The target is bacterial dihydrofolate reductase.

Target sequence: MIAMVVAMAENGVIGSRSDLPWYLPADLRHFKKLTTGKTVVMGRTTFQSIVARLGRPLPQRRNVVLTRDQSFHYRGVETIHDVSSIAPLADDVYVIGGAQVYAAALELADVLYVTEVHAVIDGDAHFPAIDAARWREVSRVRHAADAKNQYDYDFVVYERRHP

Starting minibinder sequence: MIYFYGYYFKKFVKENSDFPPEFQKKVEEIPADKDQDEFLEELKNTPGFDKERLEKDFLKFLKSKR

Folding the sequences together gives this model.
Amino acid sequence: MIAMVVAMAENGVIGSRSDLPWYLPADLRHFKKLTTGKTVVMGRTTFQSIVARLGRPLPQRRNVVLTRDQSFHYRGVETIHDVSSIAPLADDVYVIGGAQVYAAALELADVLYVTEVHAVIDGDAHFPAIDAARWREVSRVRHAADAKNQYDYDFVVYERRHP
Amino acid sequence: MIYFYGYYFKKFVKENSDFPPEFQKKVEEIPADKDQDEFLEELKNTPGFDKERLEKDFLKFLKSKR
């Protein structure tokens, strides 16, 4: 099973070059719950952003970087060079970004774990449109903004439709 | 986007000189990969701790970075 884990604004924005587009600690906890103990796949830019903020790869997870850069290496981190190498990594694999990796691997995914943030945010990175002809919403849990979480948000699960 | 409470909270405290030195030191010692509940629990008995003010001012700080 290949899953994607993503948080996006109403306009599909998943990131900005400038800084943090929103603050939702409940979403970070949700991300940790989904991915801890699992194999995670990410692009080089997303990996470098994690290391810049944490000083290390994501703890308690098998970190895998998908990149065309054959010279990329990081201690304790696996590198792959083709989207076709995602499925053989494990029984369950979680793609965690960024925009280029989501776009390249969407056709391979079976499940989308989407946090839908109730805001319109300016940004330069987007998630591909989730086509209702190909994806079925199977779960939605709604949450209101509070003292800790800046916006209303929904935790949504989409499953790929099969002919 | 993946973001971490600890990274941004440490930045907020460093850029705001109003916190007591003991509070600043304690914040620097907490690992950056801790979540909000873990940070608040470790700080709750530290001089300068005010949960509602911290949450409010931190969100204001985050908005100023856009």

Nothing here is measured in a laboratory: the structures are predictions, and each effect is judged by a computed score for the interface.

The first mutant carries Y8M, in helix 1 of the binder, and is inferior to the starting design by the score. Y8 hydrogen-bonds to target D19 and rests against target L20, whereas the mutant cannot be placed on the target with confidence. Methionine lacks both the hydroxyl and the ring, and either loss may contribute.

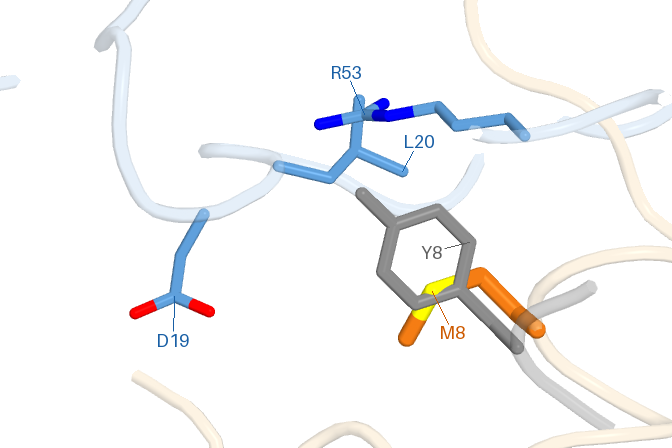
Binder substitution Y8M near target D19, L20 and R53, with the old side chain in gray, the new one in orange and target residues in blue. The close-ups each come from a single predicted structure, whose polar contacts are dashed; the text counts only contacts that most of the models share.

Y5V, also in helix 1, leaves the score about level. Y5 lies against target Y23, and valine keeps that contact while adding target P25 and L28. Elsewhere, binder E55 gains a salt bridge to target K148. A smaller nonpolar side chain seems adequate here, but a substitution that only ties is not carried forward.

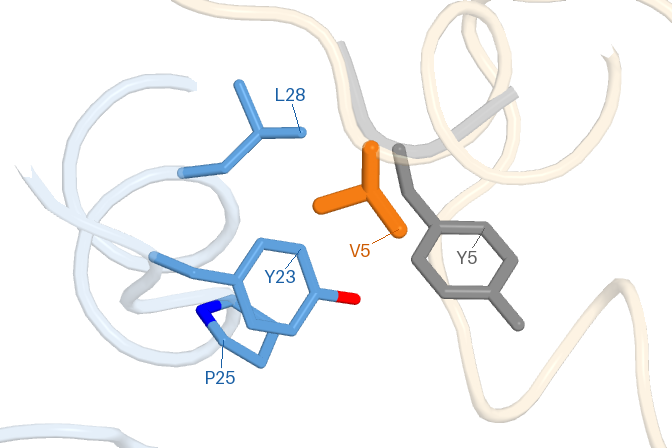
Binder substitution Y5V with target Y23, P25 and L28.

With D37N in helix 3, the score is again essentially unchanged. D37 forms salt bridges with target R29 and K148, while the neutral amide only hydrogen-bonds to K148. New contacts may compensate, as binder D35 meets target R29 and binder E55 pairs with target K148.

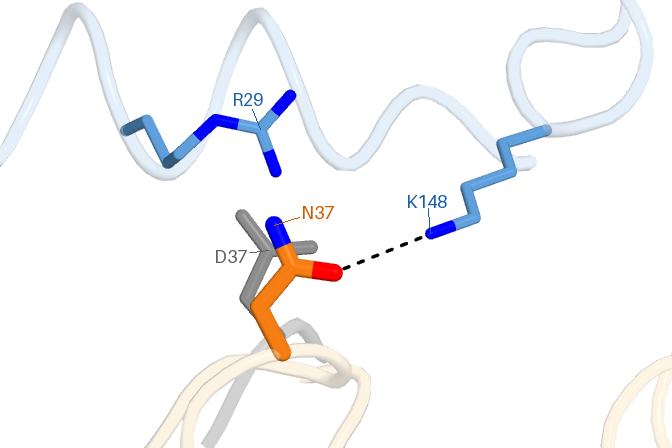
Binder substitution D37N beside target R29 and K148.

The helix 1 mutant Y7Q is on a par with the starting design. Glutamine lies against target R53 as tyrosine does, suggesting that this contact needs no ring. Binder Y3 and Y5 gain hydrogen bonds to the target's I14 backbone and W22, respectively, while binder Y8 loses its bond to target D19.

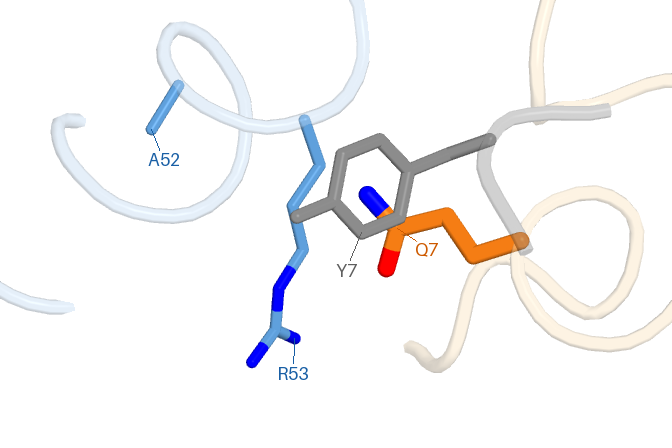
Binder substitution Y7Q near target A52 and R53.

Y7K, at the same position, is inferior by the score. The tyrosine contact with target R53 gives way to a complex with no reliable predicted arrangement. Lysine would bring a positive charge close to the arginine, so repulsion is a plausible reason why it fares worse than neutral glutamine.

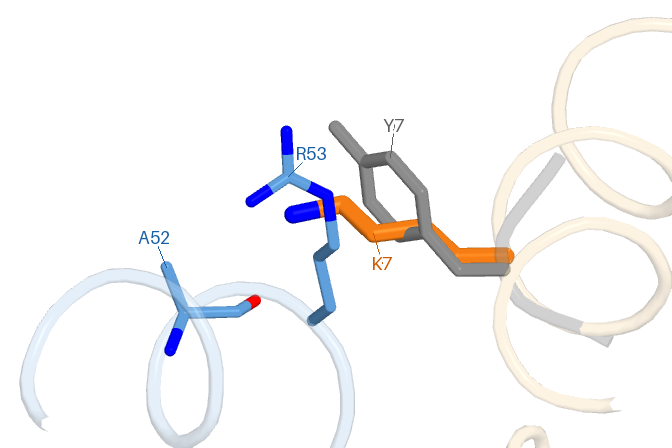
The Y7K mutant laid onto the earlier design's pose, with target A52 and R53.

I2Q, in the binder's N-terminal loop, makes little difference to the score. I2 sits against the hydrophobic target residues F31 and I96, whereas glutamine only grazes target W22. Binder M1 also loses its backbone hydrogen bond with target I14, and binder Y3 leaves target W22, although binder D33 gains target P59. The contacts do not explain why these losses cost so little.

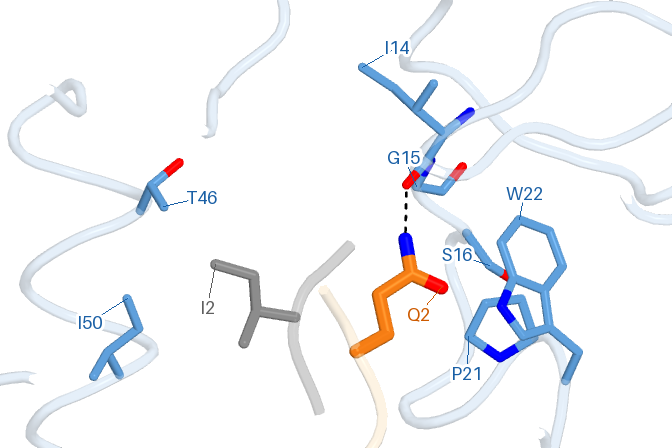
Binder substitution I2Q among target I14, P21, W22 and I50.

The K63M mutant, altered in helix 4, scores about the same as the starting design. K63 has no consistent partner on the target, and methionine reaches target Q150. This added contact apparently contributes little, and lysine stays.

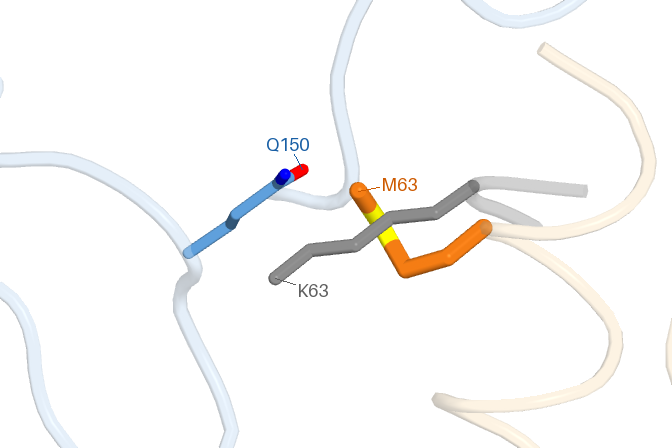
Binder substitution K63M next to target Q150.

By the score, the helix 1 mutant Y5K is inferior. Y5 contacts target Y23, but with lysine the binder's placement becomes uncertain. Since valine is tolerated, the likely difficulty is a charge on a largely nonpolar patch, more than the loss of the ring.

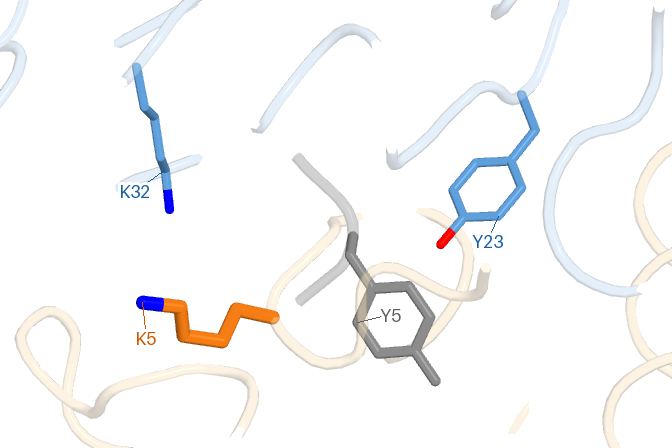
The Y5K mutant overlaid on the earlier design's pose, with target Y23 and K32.

I2F, in the N-terminal loop, produces no clear change in the score. Phenylalanine retains the isoleucine's contacts with target F31 and I96 and extends to target I50. This hydrophobic pocket seems to have room for a ring without rewarding the extra bulk.

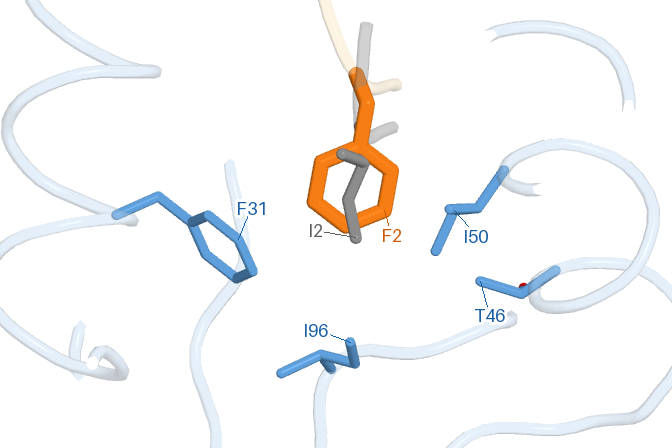
Binder substitution I2F with target F31, T46, I50 and I96.

R66F changes the binder's C-terminal residue and is inferior by the score, so the starting design remains the best design so far. R66 hydrogen-bonds to the backbone of target L20 and to target Y151, while the mutant has no dependable docked position. A phenyl ring cannot make such bonds, which may account for the decline.

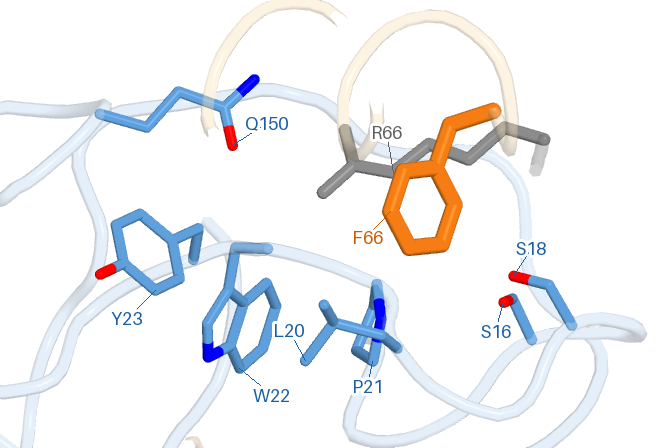
Binder substitution R66F near target L20, P21, W22, Y23 and Q150.

R66Q, at the same terminal position, is far superior by the score and becomes the best design so far. In place of the arginine's bonds to target L20 and Y151, glutamine nestles against target L20 and Y23 and hydrogen-bonds to target Q150. A shorter, neutral side chain that can still hydrogen-bond appears to suit this partly polar surface. Other contacts shift too: binder Y3 exchanges target W22 for P25, binder D33 gains target P59, and binder Y5 and Q36 lose their contacts with target Y23. Q66 is carried forward.

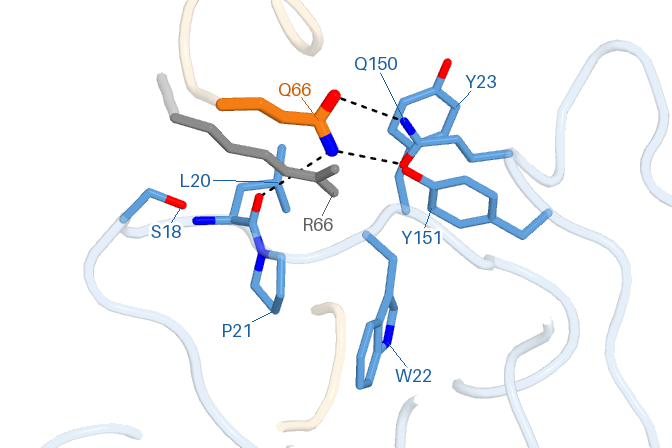
Binder substitution R66Q near target L20, Y23, Q150 and Y151.

On this background, I2V in the N-terminal loop roughly matches the best design so far and is not retained. Both isoleucine and valine touch target F31. Nearby, binder M1 trades target I14 and P21 for S49, while binder Y3 leaves target Y23, meets P21 and bonds to the I14 backbone. The loop seems able to rearrange around different residues at position 2.

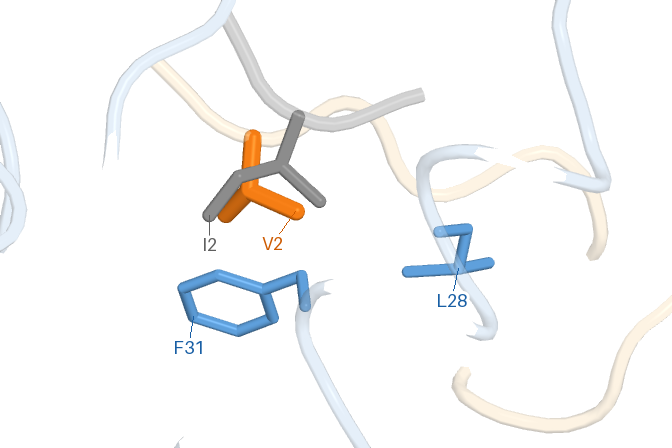
Binder substitution I2V with target L28 and F31.

Y7D in helix 1 gives a mutant that is far inferior by the score. Y7 rests on target R53, and although aspartate could in principle pair with arginine, no trustworthy complex is predicted. Taken with Y7Q and Y7K, this suggests that the site prefers a neutral side chain long enough to lie along R53. The nearby negative charge of target D19 may also disfavor aspartate.

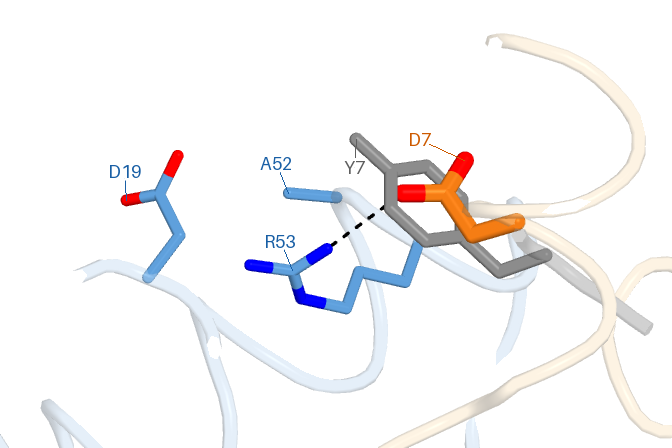
Binder substitution Y7D near target D19, A52 and R53.

The D35W mutant, changed in the loop before helix 3, is inferior by a wide margin. In the best design so far, D35 forms a salt bridge with target R29. Tryptophan instead leans on target L28 and K32, and binder Y3, D33 and Q36 lose contact with target P25, P59 and K148, respectively. The large ring probably cannot make up for charge pairing on this basic surface, and it may displace neighboring parts of the binder.

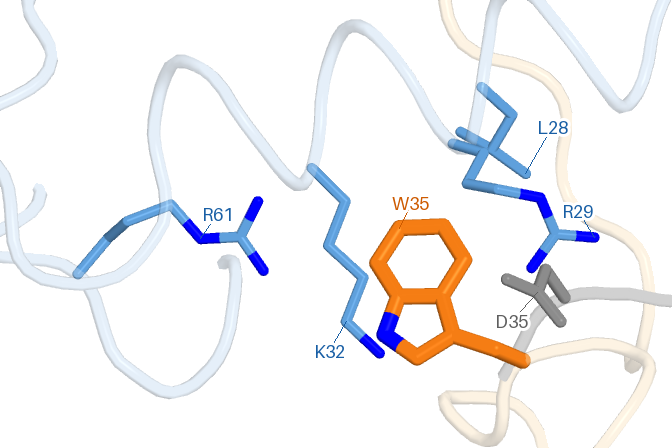
Binder substitution D35W with target L28, R29, K32 and R61.

Y3I, in the N-terminal loop, is superior by the score and joins R66Q in the best design so far. Y3 contacts target L20, Y23, L24 and P25, whereas isoleucine settles against target L20, P21 and W22. Binder Y5 now meets target Y23 and L24 and hydrogen-bonds to the L24 backbone. The compact, branched residue may fit its nonpolar patch while freeing space for Y5. These gains apparently outweigh the contacts lost between binder Y8 and target D19 and between binder Q36 and target K148.

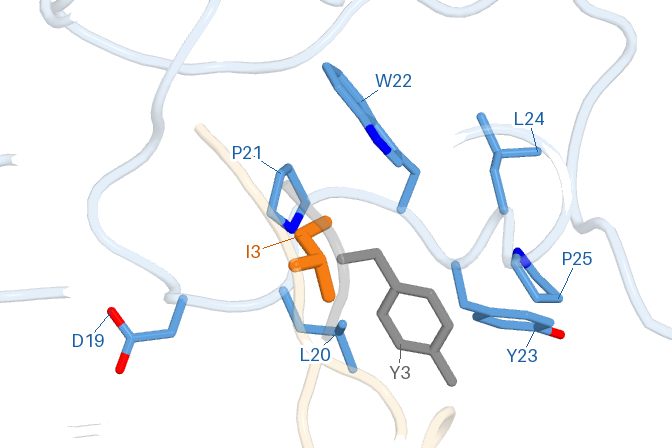
Binder substitution Y3I along target residues D19 to P25.

At the next loop position, F4V is inferior to the best design so far. F4 spans target L28, I50, R53, L54 and L58, but valine reaches only R53 and L54. Binder D33 also loses target L54, while binder Y8 regains target D19 and binder K65 adds a backbone hydrogen bond with target L20. Valine presumably leaves too much of this mostly hydrophobic pocket empty for those gains to compensate.

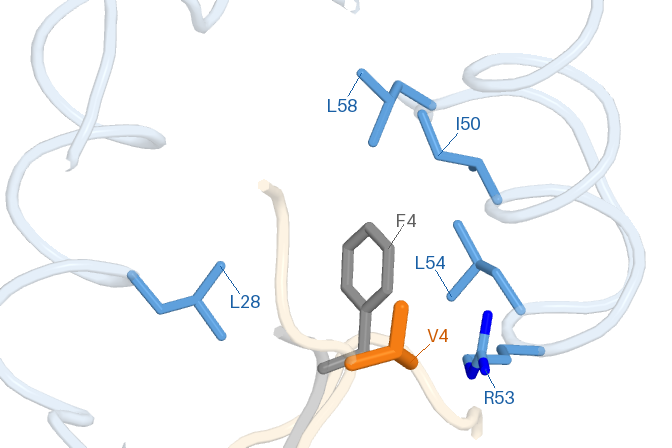
Binder substitution F4V among target L28, I50, R53, L54 and L58.

With K34D, in the loop before helix 3, the design is markedly inferior by the score. K34 only brushes target K32, yet the mutant cannot be docked with any certainty. So slight a contact does not explain the result, particularly as an acid might be expected to suit a neighboring lysine.

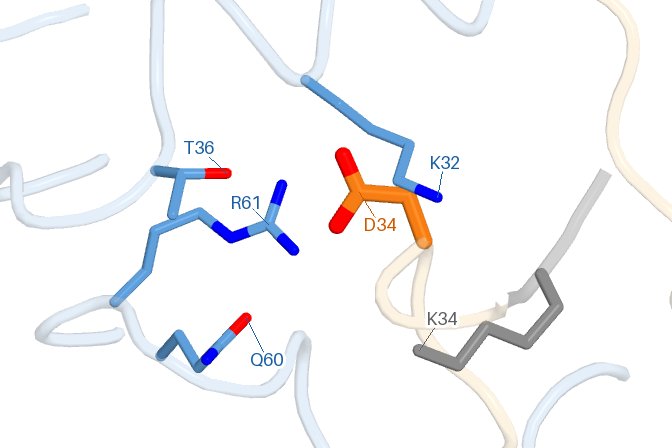
The K34D mutant laid onto the earlier design's pose, with target K32, T36, Q60 and R61.

D37E in helix 3 leaves the score about where it is, and aspartate is kept. D37 pairs with target R29 and K148, while the longer glutamate pairs with K148 alone. As with D37N, a polar link to K148 seems sufficient at this position.

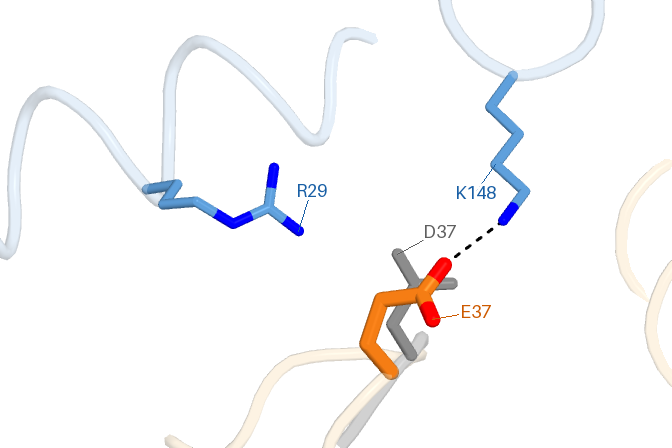
Binder substitution D37E beside target R29 and K148.

Q66L, at the C terminus, proves far inferior to the best design so far. Q66 lies against target L20 and Y23 and hydrogen-bonds to target Q150, whereas the leucine mutant has no well-defined placement. Leucine is similar in size but lacks the amide. Together with R66F, this points to a need for side-chain hydrogen bonding here.

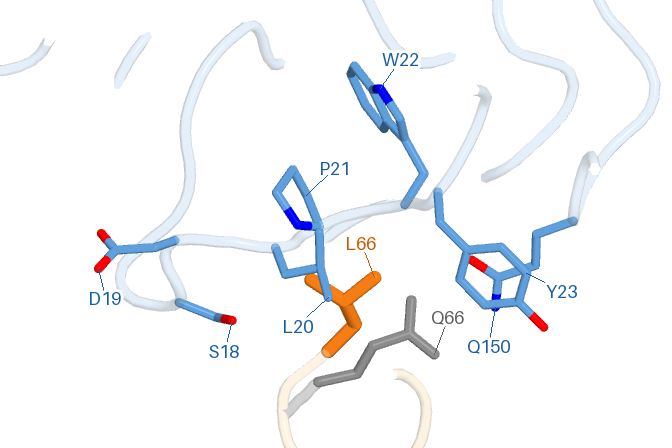
The Q66L mutant overlaid on the earlier design's pose, with target L20, W22, Y23 and Q150.

The best design overall carries Y3I and R66Q. It is far superior to the starting design by the score, and its interface is predicted with confidence.

Final minibinder sequence: MIIFYGYYFKKFVKENSDFPPEFQKKVEEIPADKDQDEFLEELKNTPGFDKERLEKDFLKFLKSKQ

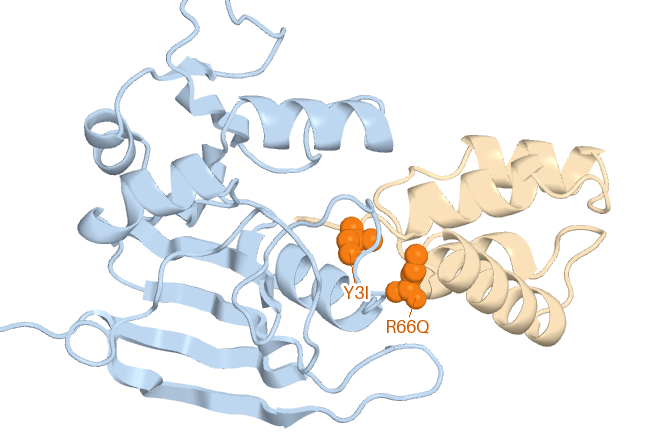
The whole final complex, with the target in pale blue, the binder in pale orange and the substituted side chains I3 and Q66 as orange spheres.

The predictions favor a binder whose N-terminal loop presents hydrophobic side chains of suitable size: a compact isoleucine at position 3 against target L20, P21 and W22, and a large phenylalanine at position 4 among target L28, I50, L54 and L58. In helix 1 they favor uncharged residues, with tyrosine or valine at position 5 against target Y23, tyrosine or glutamine at position 7 along target R53, and tyrosine over methionine at position 8 beside target L20. At position 66 the preferred residue is glutamine, which both covers target L20 and Y23 and hydrogen-bonds to target Q150.

In the modelled complex, the acidic binder residues D35, D37, E38 and E55 complement target R29, K32 and K148, although E38 and E55 are untested by substitution. Binder positions 2, 37 and 63 tolerate the alternatives tried without benefiting from them. The predictions disfavor lysine at position 5, either charge at position 7, a small side chain at position 4, aspartate at position 34, a bulky ring in place of D35, and a purely hydrophobic residue at position 66.